Design review: a nanobody against a Sphingobium gamma-glutamylcyclotransferase family protein

An aspartate in a surface loop, with a leucine and an arginine nearby, marked one side of the binding site. Neighbouring helices and loops added a mix of hydrophobic and charged side chains. The target was a gamma-glutamylcyclotransferase family protein from Sphingobium, possibly just one domain of it, and the binder was a 115-residue nanobody. All structures and binding effects here were computed, not measured.

Target sequence: MNRDREACPLPDPTPIFVYGTLRPGDVGFIEAGLEGRVALLGPACVRGTLYDLGDYPGAVLGGTGLIVGELLRPLDDALLAILDGYELYDPVDEKRSEYLRLRVTIVDANLSAWIYAYNHSLKGVPIIPGGDWRLFRLASL

Starting nanobody: QVQLQESGGGLVQAGGSLRLSCAVSGIIVRFAIMYWYRQAPGKQRELVAIIVGSDYIEYADSAKGRFTISRDNTKNTVYLQMDNLKPEDTAVYYCNALRKVTHYWGQGTQVTVSS

In silico complex, binder last:
Amino acid sequence: MNRDREACPLPDPTPIFVYGTLRPGDVGFIEAGLEGRVALLGPACVRGTLYDLGDYPGAVLGGTGLIVGELLRPLDDALLAILDGYELYDPVDEKRSEYLRLRVTIVDANLSAWIYAYNHSLKGVPIIPGGDWRLFRLASL
Amino acid sequence: QVQLQESGGGLVQAGGSLRLSCAVSGIIVRFAIMYWYRQAPGKQRELVAIIVGSDYIEYADSAKGRFTISRDNTKNTVYLQMDNLKPEDTAVYYCNALRKVTHYWGQGTQVTVSS
């Protein structure tokens, strides 16, 4: 079977790269009730730029920058629906969705994952240098 | 300003039915995770049902087969249809919305099921 290396048909279940409030132990992870619905696979990076939206970040993929996060393995079939709702992603109304669920390649790994990338204007929104939301929030305290 | 207002509670005989409503303003219910919770006297608040997006619905074991969560996007309203009610369903029922990092709560509506 020589299928494409798209995340959906190959790794089952497809892992999810989280970089903001959905990182284990962060407020979104807790409030969306993700405990018991995922397994932590470990740290990871993707290519992109991370922006500071205040209470949460937004990722834009591509370029030479790095975004720091973790990979999660879904433990049930409901997880993506819950995350889509949390990230305000509606696949039938992508224009109005605040985040889009996209495929991303993990840096230095032969692995694709889902990511929620920001889908609205970032005019005037500060970049998070180094692309690590958790470190940025700790430094801002 | 986000507001959630529950209605439709009341006193009902065992085996009866009630339909709860949660009118929402300040959030579009299609773009939130919507919950029904309940809290009986002296007990912890417990999840009853979840509705997310257009497709995903989940129920607590105590609600399966008897309760139905639904949503009317044109009225921006979430419902909980409760059938075959039992005395142990007696509780204050709360509507809740999770939008990003914040849960928003209604004030609750009392449901009382008599024998």
């Amino acid at each position: 079977m020589n299928r494409d290396r798209e995340a959906c048909p190959l790794p089952d279940p497809t892992p999810i790269f989280v970089y903001g409030t959905l990182r284990p132990g962060d407020v979104g992870f807790i409030e969306a009730g993700l405990e018991g619905r995922v397994a932590l696979l470990g740290p990871a990076c993707v290519r992109g730029t991370l922006y500071d939206l205040g209470d949460y970040p937004g990722a834009v993929l591509g370029g030479t920058g790095l975004i720091v996060g973790e990979l999660l393995r879904p433990l049930d079939d409901a997880l993506l629906a819950i995350l889509d709702g949390y990230e305000l992603y509606d696949p039938v109304d992508e224009k109005r969705s605040e985040y889009l669920r996209l495929r991303v390649t993990i840096v230095d790994a032969n692995l694709s994952a889902w990511i929620y990338a920001y889908n609205h204007s970032l005019k005037g929104v500060p970049i998070i240098p180094g692309g690590d939301w958790r470190l940025f929030r700790l430094a801002s305290l | 300003q986000v507001q959630l207002q529950e209605s439709g509670g009341g006193l009902v005989q065992a085996g009866g039915s009630l339909r709860l409503s949660c009118a929402v303003s300040g959030i579009i219910v299609r773009f939130a995770i919507m919950y029904w919770y309940r809290q009986a006297p002296g007990k912890q608040r417990e999840l009853v049902a979840i509705i997310v997006g257009s497709d995903y619905i989940e129920y607590a074991d105590s609600a399966k087969g008897r309760f139905t969560i639904s949503r009317d996007n044109t009225k921006n309203t979430v419902y909980l249809q409760m059938d075959n009610l039992k005395p142990e369903d007696t509780a204050v029922y709360y509507c809740n919305a999770l939008r990003k990092v914040t849960h928003y709560w209604g004030q609750g509506t009392q449901v009382t099921v008599s024998s």

Residues are numbered sequentially along each chain, with no antibody scheme. In the starting model, the binder's CDR1 paired R30 with target D90, laid F31 against target L88, D90 and R96, and set I33 on target I82, G85 and Y86. In CDR2, Y56 rested on target A78 and A81, and E58 formed a salt bridge with target R37. CDR3 reached the rest of the site through L98, K100, V101 and H103, the last of these hydrogen bonding to target E31. Every swap below was in the binder, and each mutant was compared with the baseline, meaning the best design up to that point.

The L98F and V101L mutant was predicted to lose a great deal of affinity. In the baseline, these CDR3 residues made nonpolar contacts, L98 with target E31, A32 and Y86, and V101 with target T21 and V27. The mutant could not be placed on the target with confidence. Both swaps added bulk and changed side-chain shape, so a poor fit was plausible, but neither could be singled out. The baseline stood.

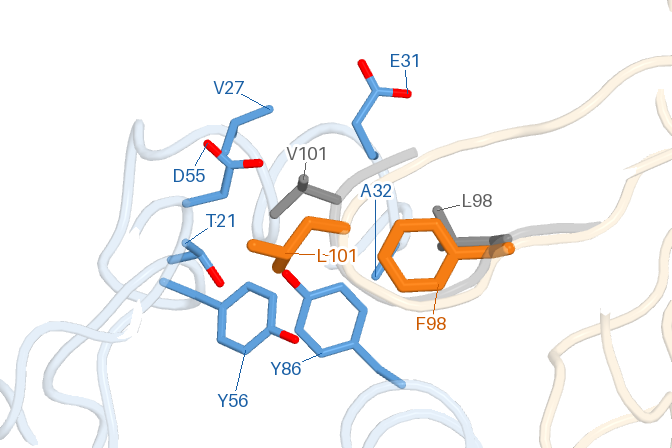
L98F and V101L overlaid on the baseline's pose near target T21, V27, E31, A32 and Y86, with old side chains gray, new ones orange and target residues blue. In every panel, a dashed line is a polar contact in that particular model; the text follows the consensus of the predictions, so the two can differ.

For Y56H, the affinity prediction was an improvement over the baseline. The CDR2 histidine lay against target A78 and A81, just as the tyrosine had. A smaller ring may have sat more comfortably on these helical alanines, though the unchanged contacts did not explain the gain. Y56H was carried forward.

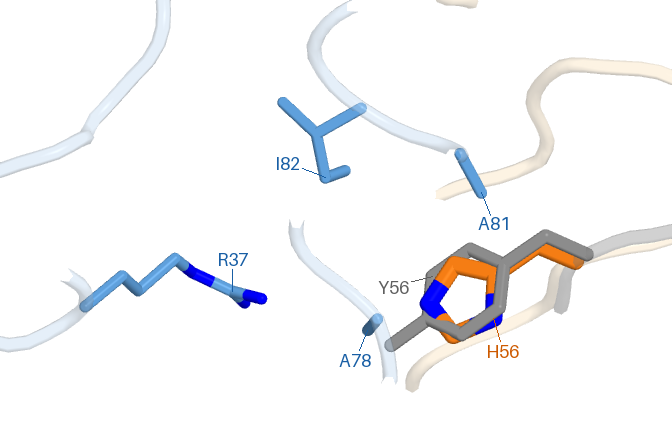
Y56H beside target R37, A78, A81 and I82.

What R30A and Y35L did to the binder was to lower its predicted affinity sharply. In CDR1, alanine gave up the arginine's salt bridge to target D90, and leucine lost the tyrosine's glancing contact with target E31. Further off, binder K100 traded target L88 for Y86, and binder H103 lost its hydrogen bond to the target E31 backbone. The missing charge pair was a natural suspect, but Y35L may have contributed. Neither swap was kept.

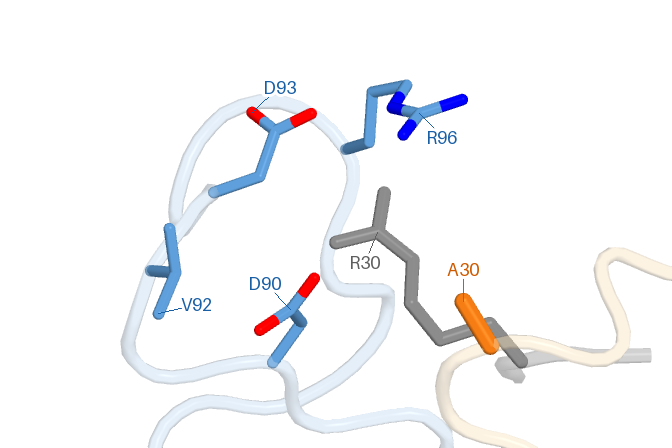
R30A beside target D90, V92, D93 and R96.

It seemed from the model that F31W left affinity lower. The CDR1 tryptophan still touched target D90 and R96, and it added a hydrogen bond to D90, but it no longer reached target L88. In this setting, the new bond apparently did not make up for the lost hydrophobic contact. The baseline kept its phenylalanine.

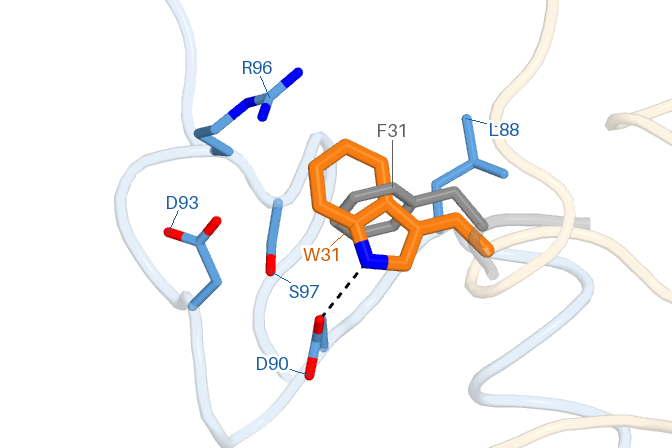
F31W among target L88, D90, D93, R96 and S97.

R30K with H56D rendered the binder far less sticky in the prediction. No reliable pose emerged to show what replaced the contacts of R30 with target D90 and of H56 with target A78 and A81. Lysine kept the positive charge but lacked arginine's reach and its broad hydrogen-bonding group, while aspartate brought a charge to a position that had faced nonpolar alanines. Either could have been costly, and both were dropped.

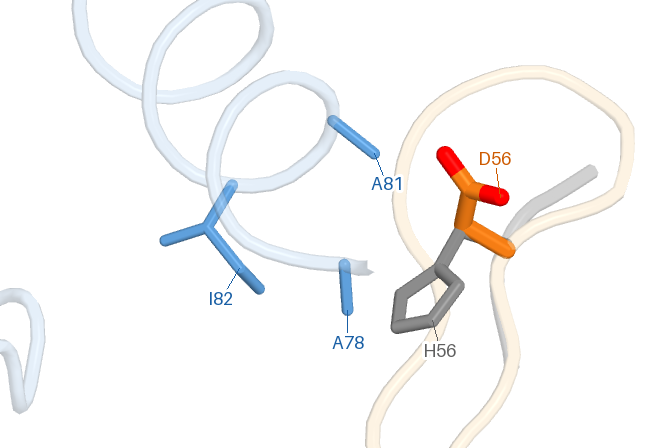
H56D overlaid on the baseline's pose near target A78, A81 and I82.

F31D with Y35L was likely a setback, as computed. The aspartate made a salt bridge with target R96 in place of the phenylalanine's broad contact with target L88, D90 and R96, and L35 again found no lasting partner. Binder R30 also lost its bridge to target D90, perhaps because a new acid next door competed for it. The mutant gained a charge pair at the cost of another and of a ring's worth of packing, although the share owed to Y35L was unknown. The baseline stayed.

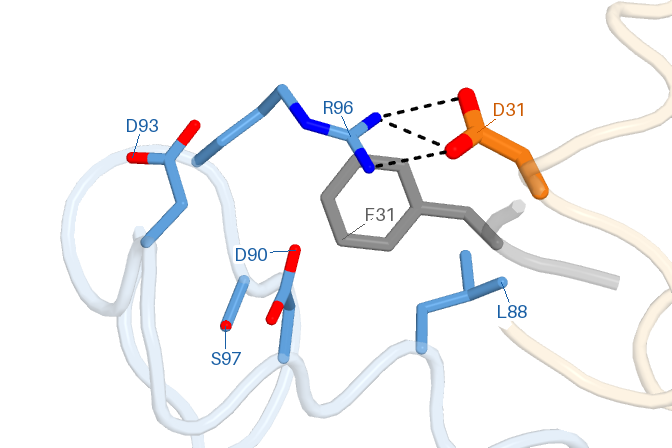
F31D among target L88, D90, D93, R96 and S97.

The R30G and H56Y mutant was expected to lose affinity. Glycine had no side chain to pair with target D90, and the restored tyrosine met the same target alanines as the histidine. Binder I33 picked up target I82, while binder K100 slipped off target L88. Since tyrosine had already fared worse than histidine at position 56, the decline could not be assigned to the lost salt bridge alone. Neither swap was retained.

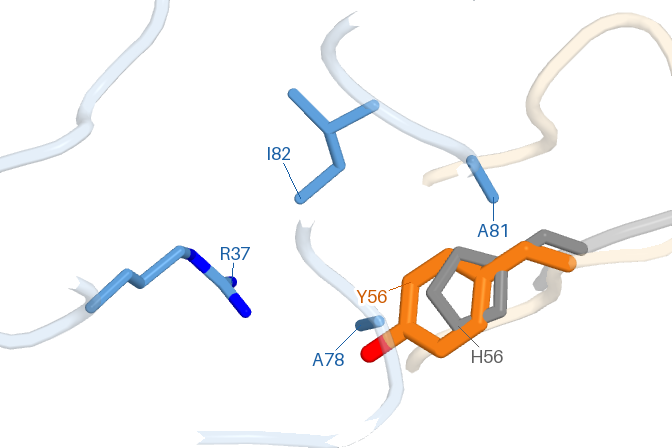
H56Y beside target R37, A78, A81 and I82.

For A32V with V101I, the predicted affinity was an improvement on the baseline. In CDR3, isoleucine kept the valine's contacts with target T21 and V27 and extended to target D55. In CDR1, V32 brushed target L88 as well as G85, which the alanine had grazed. Binder F31 gained target S97 and binder V52 gained target A81, though binder H103 lost its bond to the target E31 backbone. These modest additions of beta-branched bulk may have filled spare room, but their effects were not separated. Both joined Y56H in the baseline.

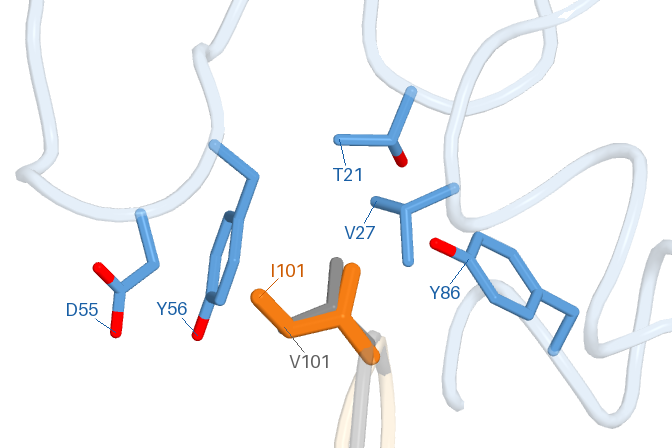
V101I beside target T21, V27, D55, Y56 and Y86.

Together, I33S and I101M cut the binder's predicted affinity steeply. I33 in CDR1 had covered target G85 and Y86, and I101 in CDR3 had met target T21, V27 and D55. The mutant's position on the target was too uncertain to read. Serine removed most of a hydrophobic side chain, and methionine replaced a compact one with a longer, more flexible chain, so either patch could have suffered. Both isoleucines stayed.

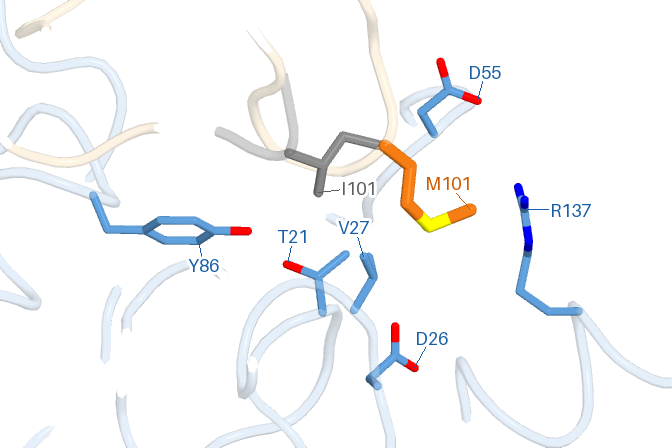
I101M beside target T21, D26, V27, D55 and Y86.

F31M with R99K appeared to leave predicted affinity about where it was. F31 had by then spanned target L88, D90, D93, R96 and S97, of which methionine kept only D90 and R96. In CDR3, K99 still leaned on target L88 but lacked the arginine's salt bridge to target E98. Binder I28 gained target R96, and binder R30 lost some packing against target D90. The thinner contacts did not account for the level result, which cautioned against treating each one as essential. The baseline was unchanged.

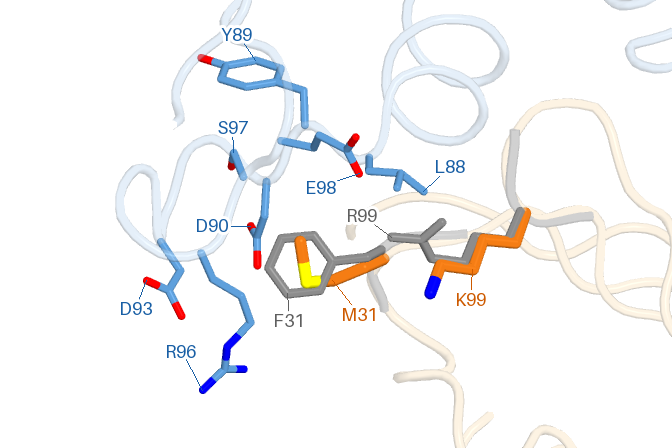
F31M and R99K near target L88, D90, R96 and E98.

In the model, L98P made the binder much less sticky toward the target. The leucine had rested against target E31, and the proline mutant had no dependable pose. Proline shortens the side chain, removes the backbone NH and restricts backbone angles, so it may have distorted the base of CDR3 besides giving up that contact. L98 was kept.

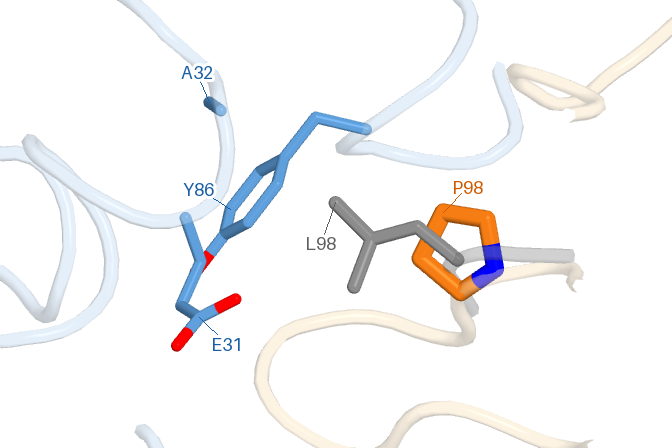
L98P beside target E31, A32 and Y86.

L98M with K100G was likely a major setback for predicted binding. Besides altering the residue that met target E31, it removed a lysine with a double role: the chain of K100 lay along target Y56 and L88, and its charged tip paired with target E87. Glycine could do neither and may have loosened CDR3. No trustworthy complex was obtained, and the methionine's part remained unknown. Both swaps were set aside.

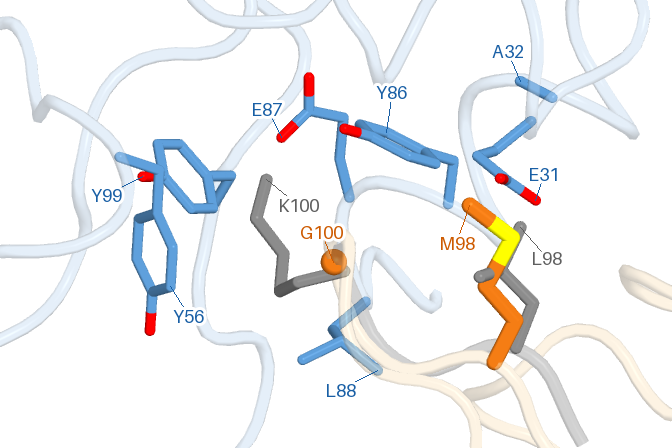
L98M and K100G near target E31, A32, Y56, E87 and L88.

The V32T and H56I mutant was predicted to give up much of its affinity. Threonine, similar in shape to valine but polar, lost the light contacts with target G85 and L88, while I56 still touched target A78 and A81. Binder F31 withdrew from target D93 and S97, binder R30 packed less against target D90, and binder E58 came near target D76, a like charge. Binder I33 and K100 gained target I82 and Y86 respectively. The scattered changes suggested a less favorable seating of the whole binder, attributable to neither swap alone. The baseline held.

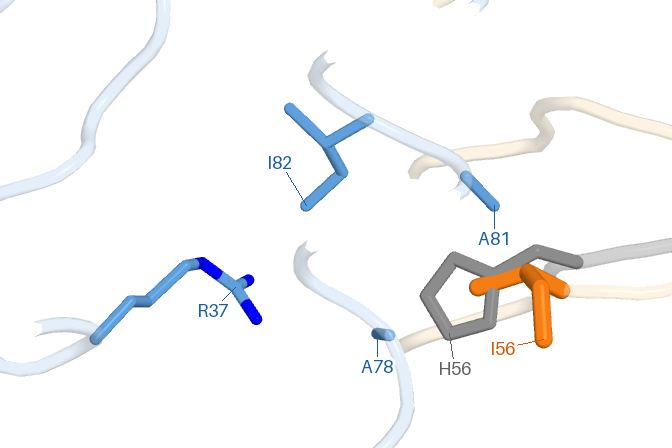
H56I beside target R37, A78, A81 and I82.

For F31W with S54R, the computed affinity was a step up from the baseline. S54 in CDR2 had made no consistent contact, whereas arginine formed a salt bridge with target D90 and lay against target V92. W31 this time kept all of the phenylalanine's partners, including target L88. Binder H103 regained its bond to the target E31 backbone, while binder V52 left target A81 and I82, and binder R30 lost packing on target D90 but remained paired with it. F31W alone had fared worse earlier, which pointed toward the arginine, but the baseline had changed since and S54R was never tried alone. Both swaps were carried forward.

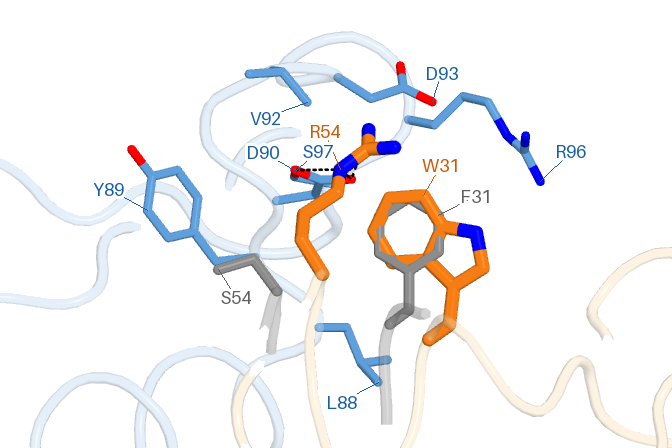
F31W and S54R near target L88, D90, V92, D93 and R96.

H56K brought the binder's predicted affinity down a long way. The lysine kept contact with target A78 and A81 and added a salt bridge to target D77. Binder I33 gained target I82 and binder V52 gained target A81, but binder E58 again approached the acidic target D76. That repulsion, or the loss of a compact ring, may have outweighed the new bridge, though the contacts did not fully explain so large a drop. H56 stayed.

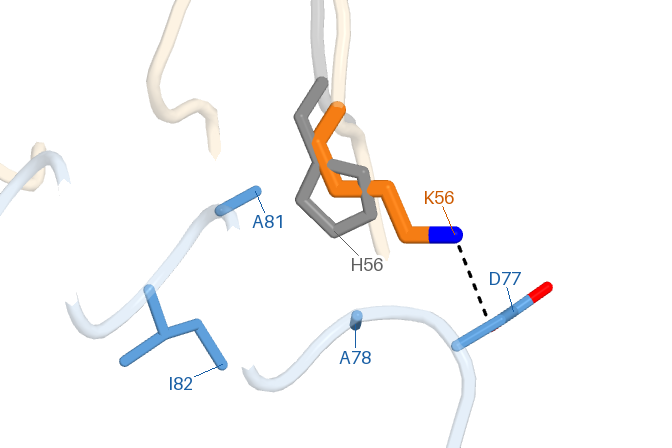
H56K beside target D77, A78, A81 and I82.

The best design overall carried F31W, A32V, S54R, Y56H and V101I. It was predicted to bind far better than the starting nanobody, with a confidently modelled interface.

Final nanobody: QVQLQESGGGLVQAGGSLRLSCAVSGIIVRWVIMYWYRQAPGKQRELVAIIVGRDHIEYADSAKGRFTISRDNTKNTVYLQMDNLKPEDTAVYYCNALRKITHYWGQGTQVTVSS

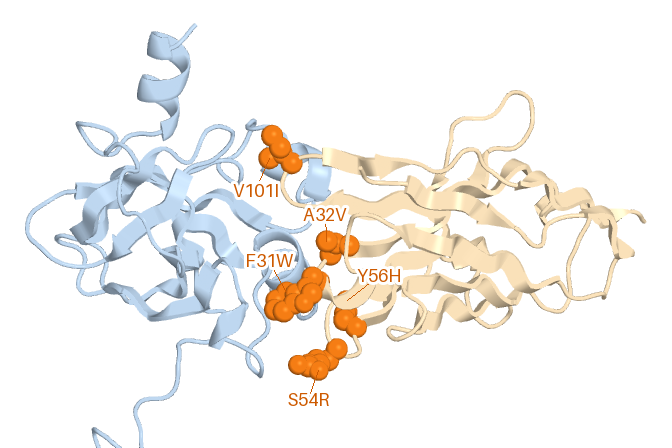
The whole final complex, with the target pale blue, the binder pale orange and side chains that differ from the start as orange spheres.

Around target D90, the predictions favored arginines at binder positions 30 and 54, with a large hydrophobic side chain at 31 lying across target L88 and R96. Tryptophan suited that position only in the later setting, and methionine was tolerated alongside R99K. Against target A78 and A81 they favored histidine at binder 56, with binder E58 paired to target R37 and clear of target D76. The preferred nonpolar contacts came from binder V32 and I33 near target G85, L98 on target E31 and A32, and I101 on target T21, V27 and D55. Binder K100 supplied both packing and a positive charge for target E87, and binder H103 supplied hydrogen bonds to target E31.

The clearest things to avoid, each predicted from a lone swap, were proline at binder 98 and lysine at 56. The predictions also went against mutants that replaced R30, L98 or K100, made 32 or 33 polar, put an acid at 31 or 56, or used leucine or methionine at 101, though that evidence came from paired swaps. They favored a new salt bridge where it came from a previously unengaged position and left the neighbouring ring contacts in place.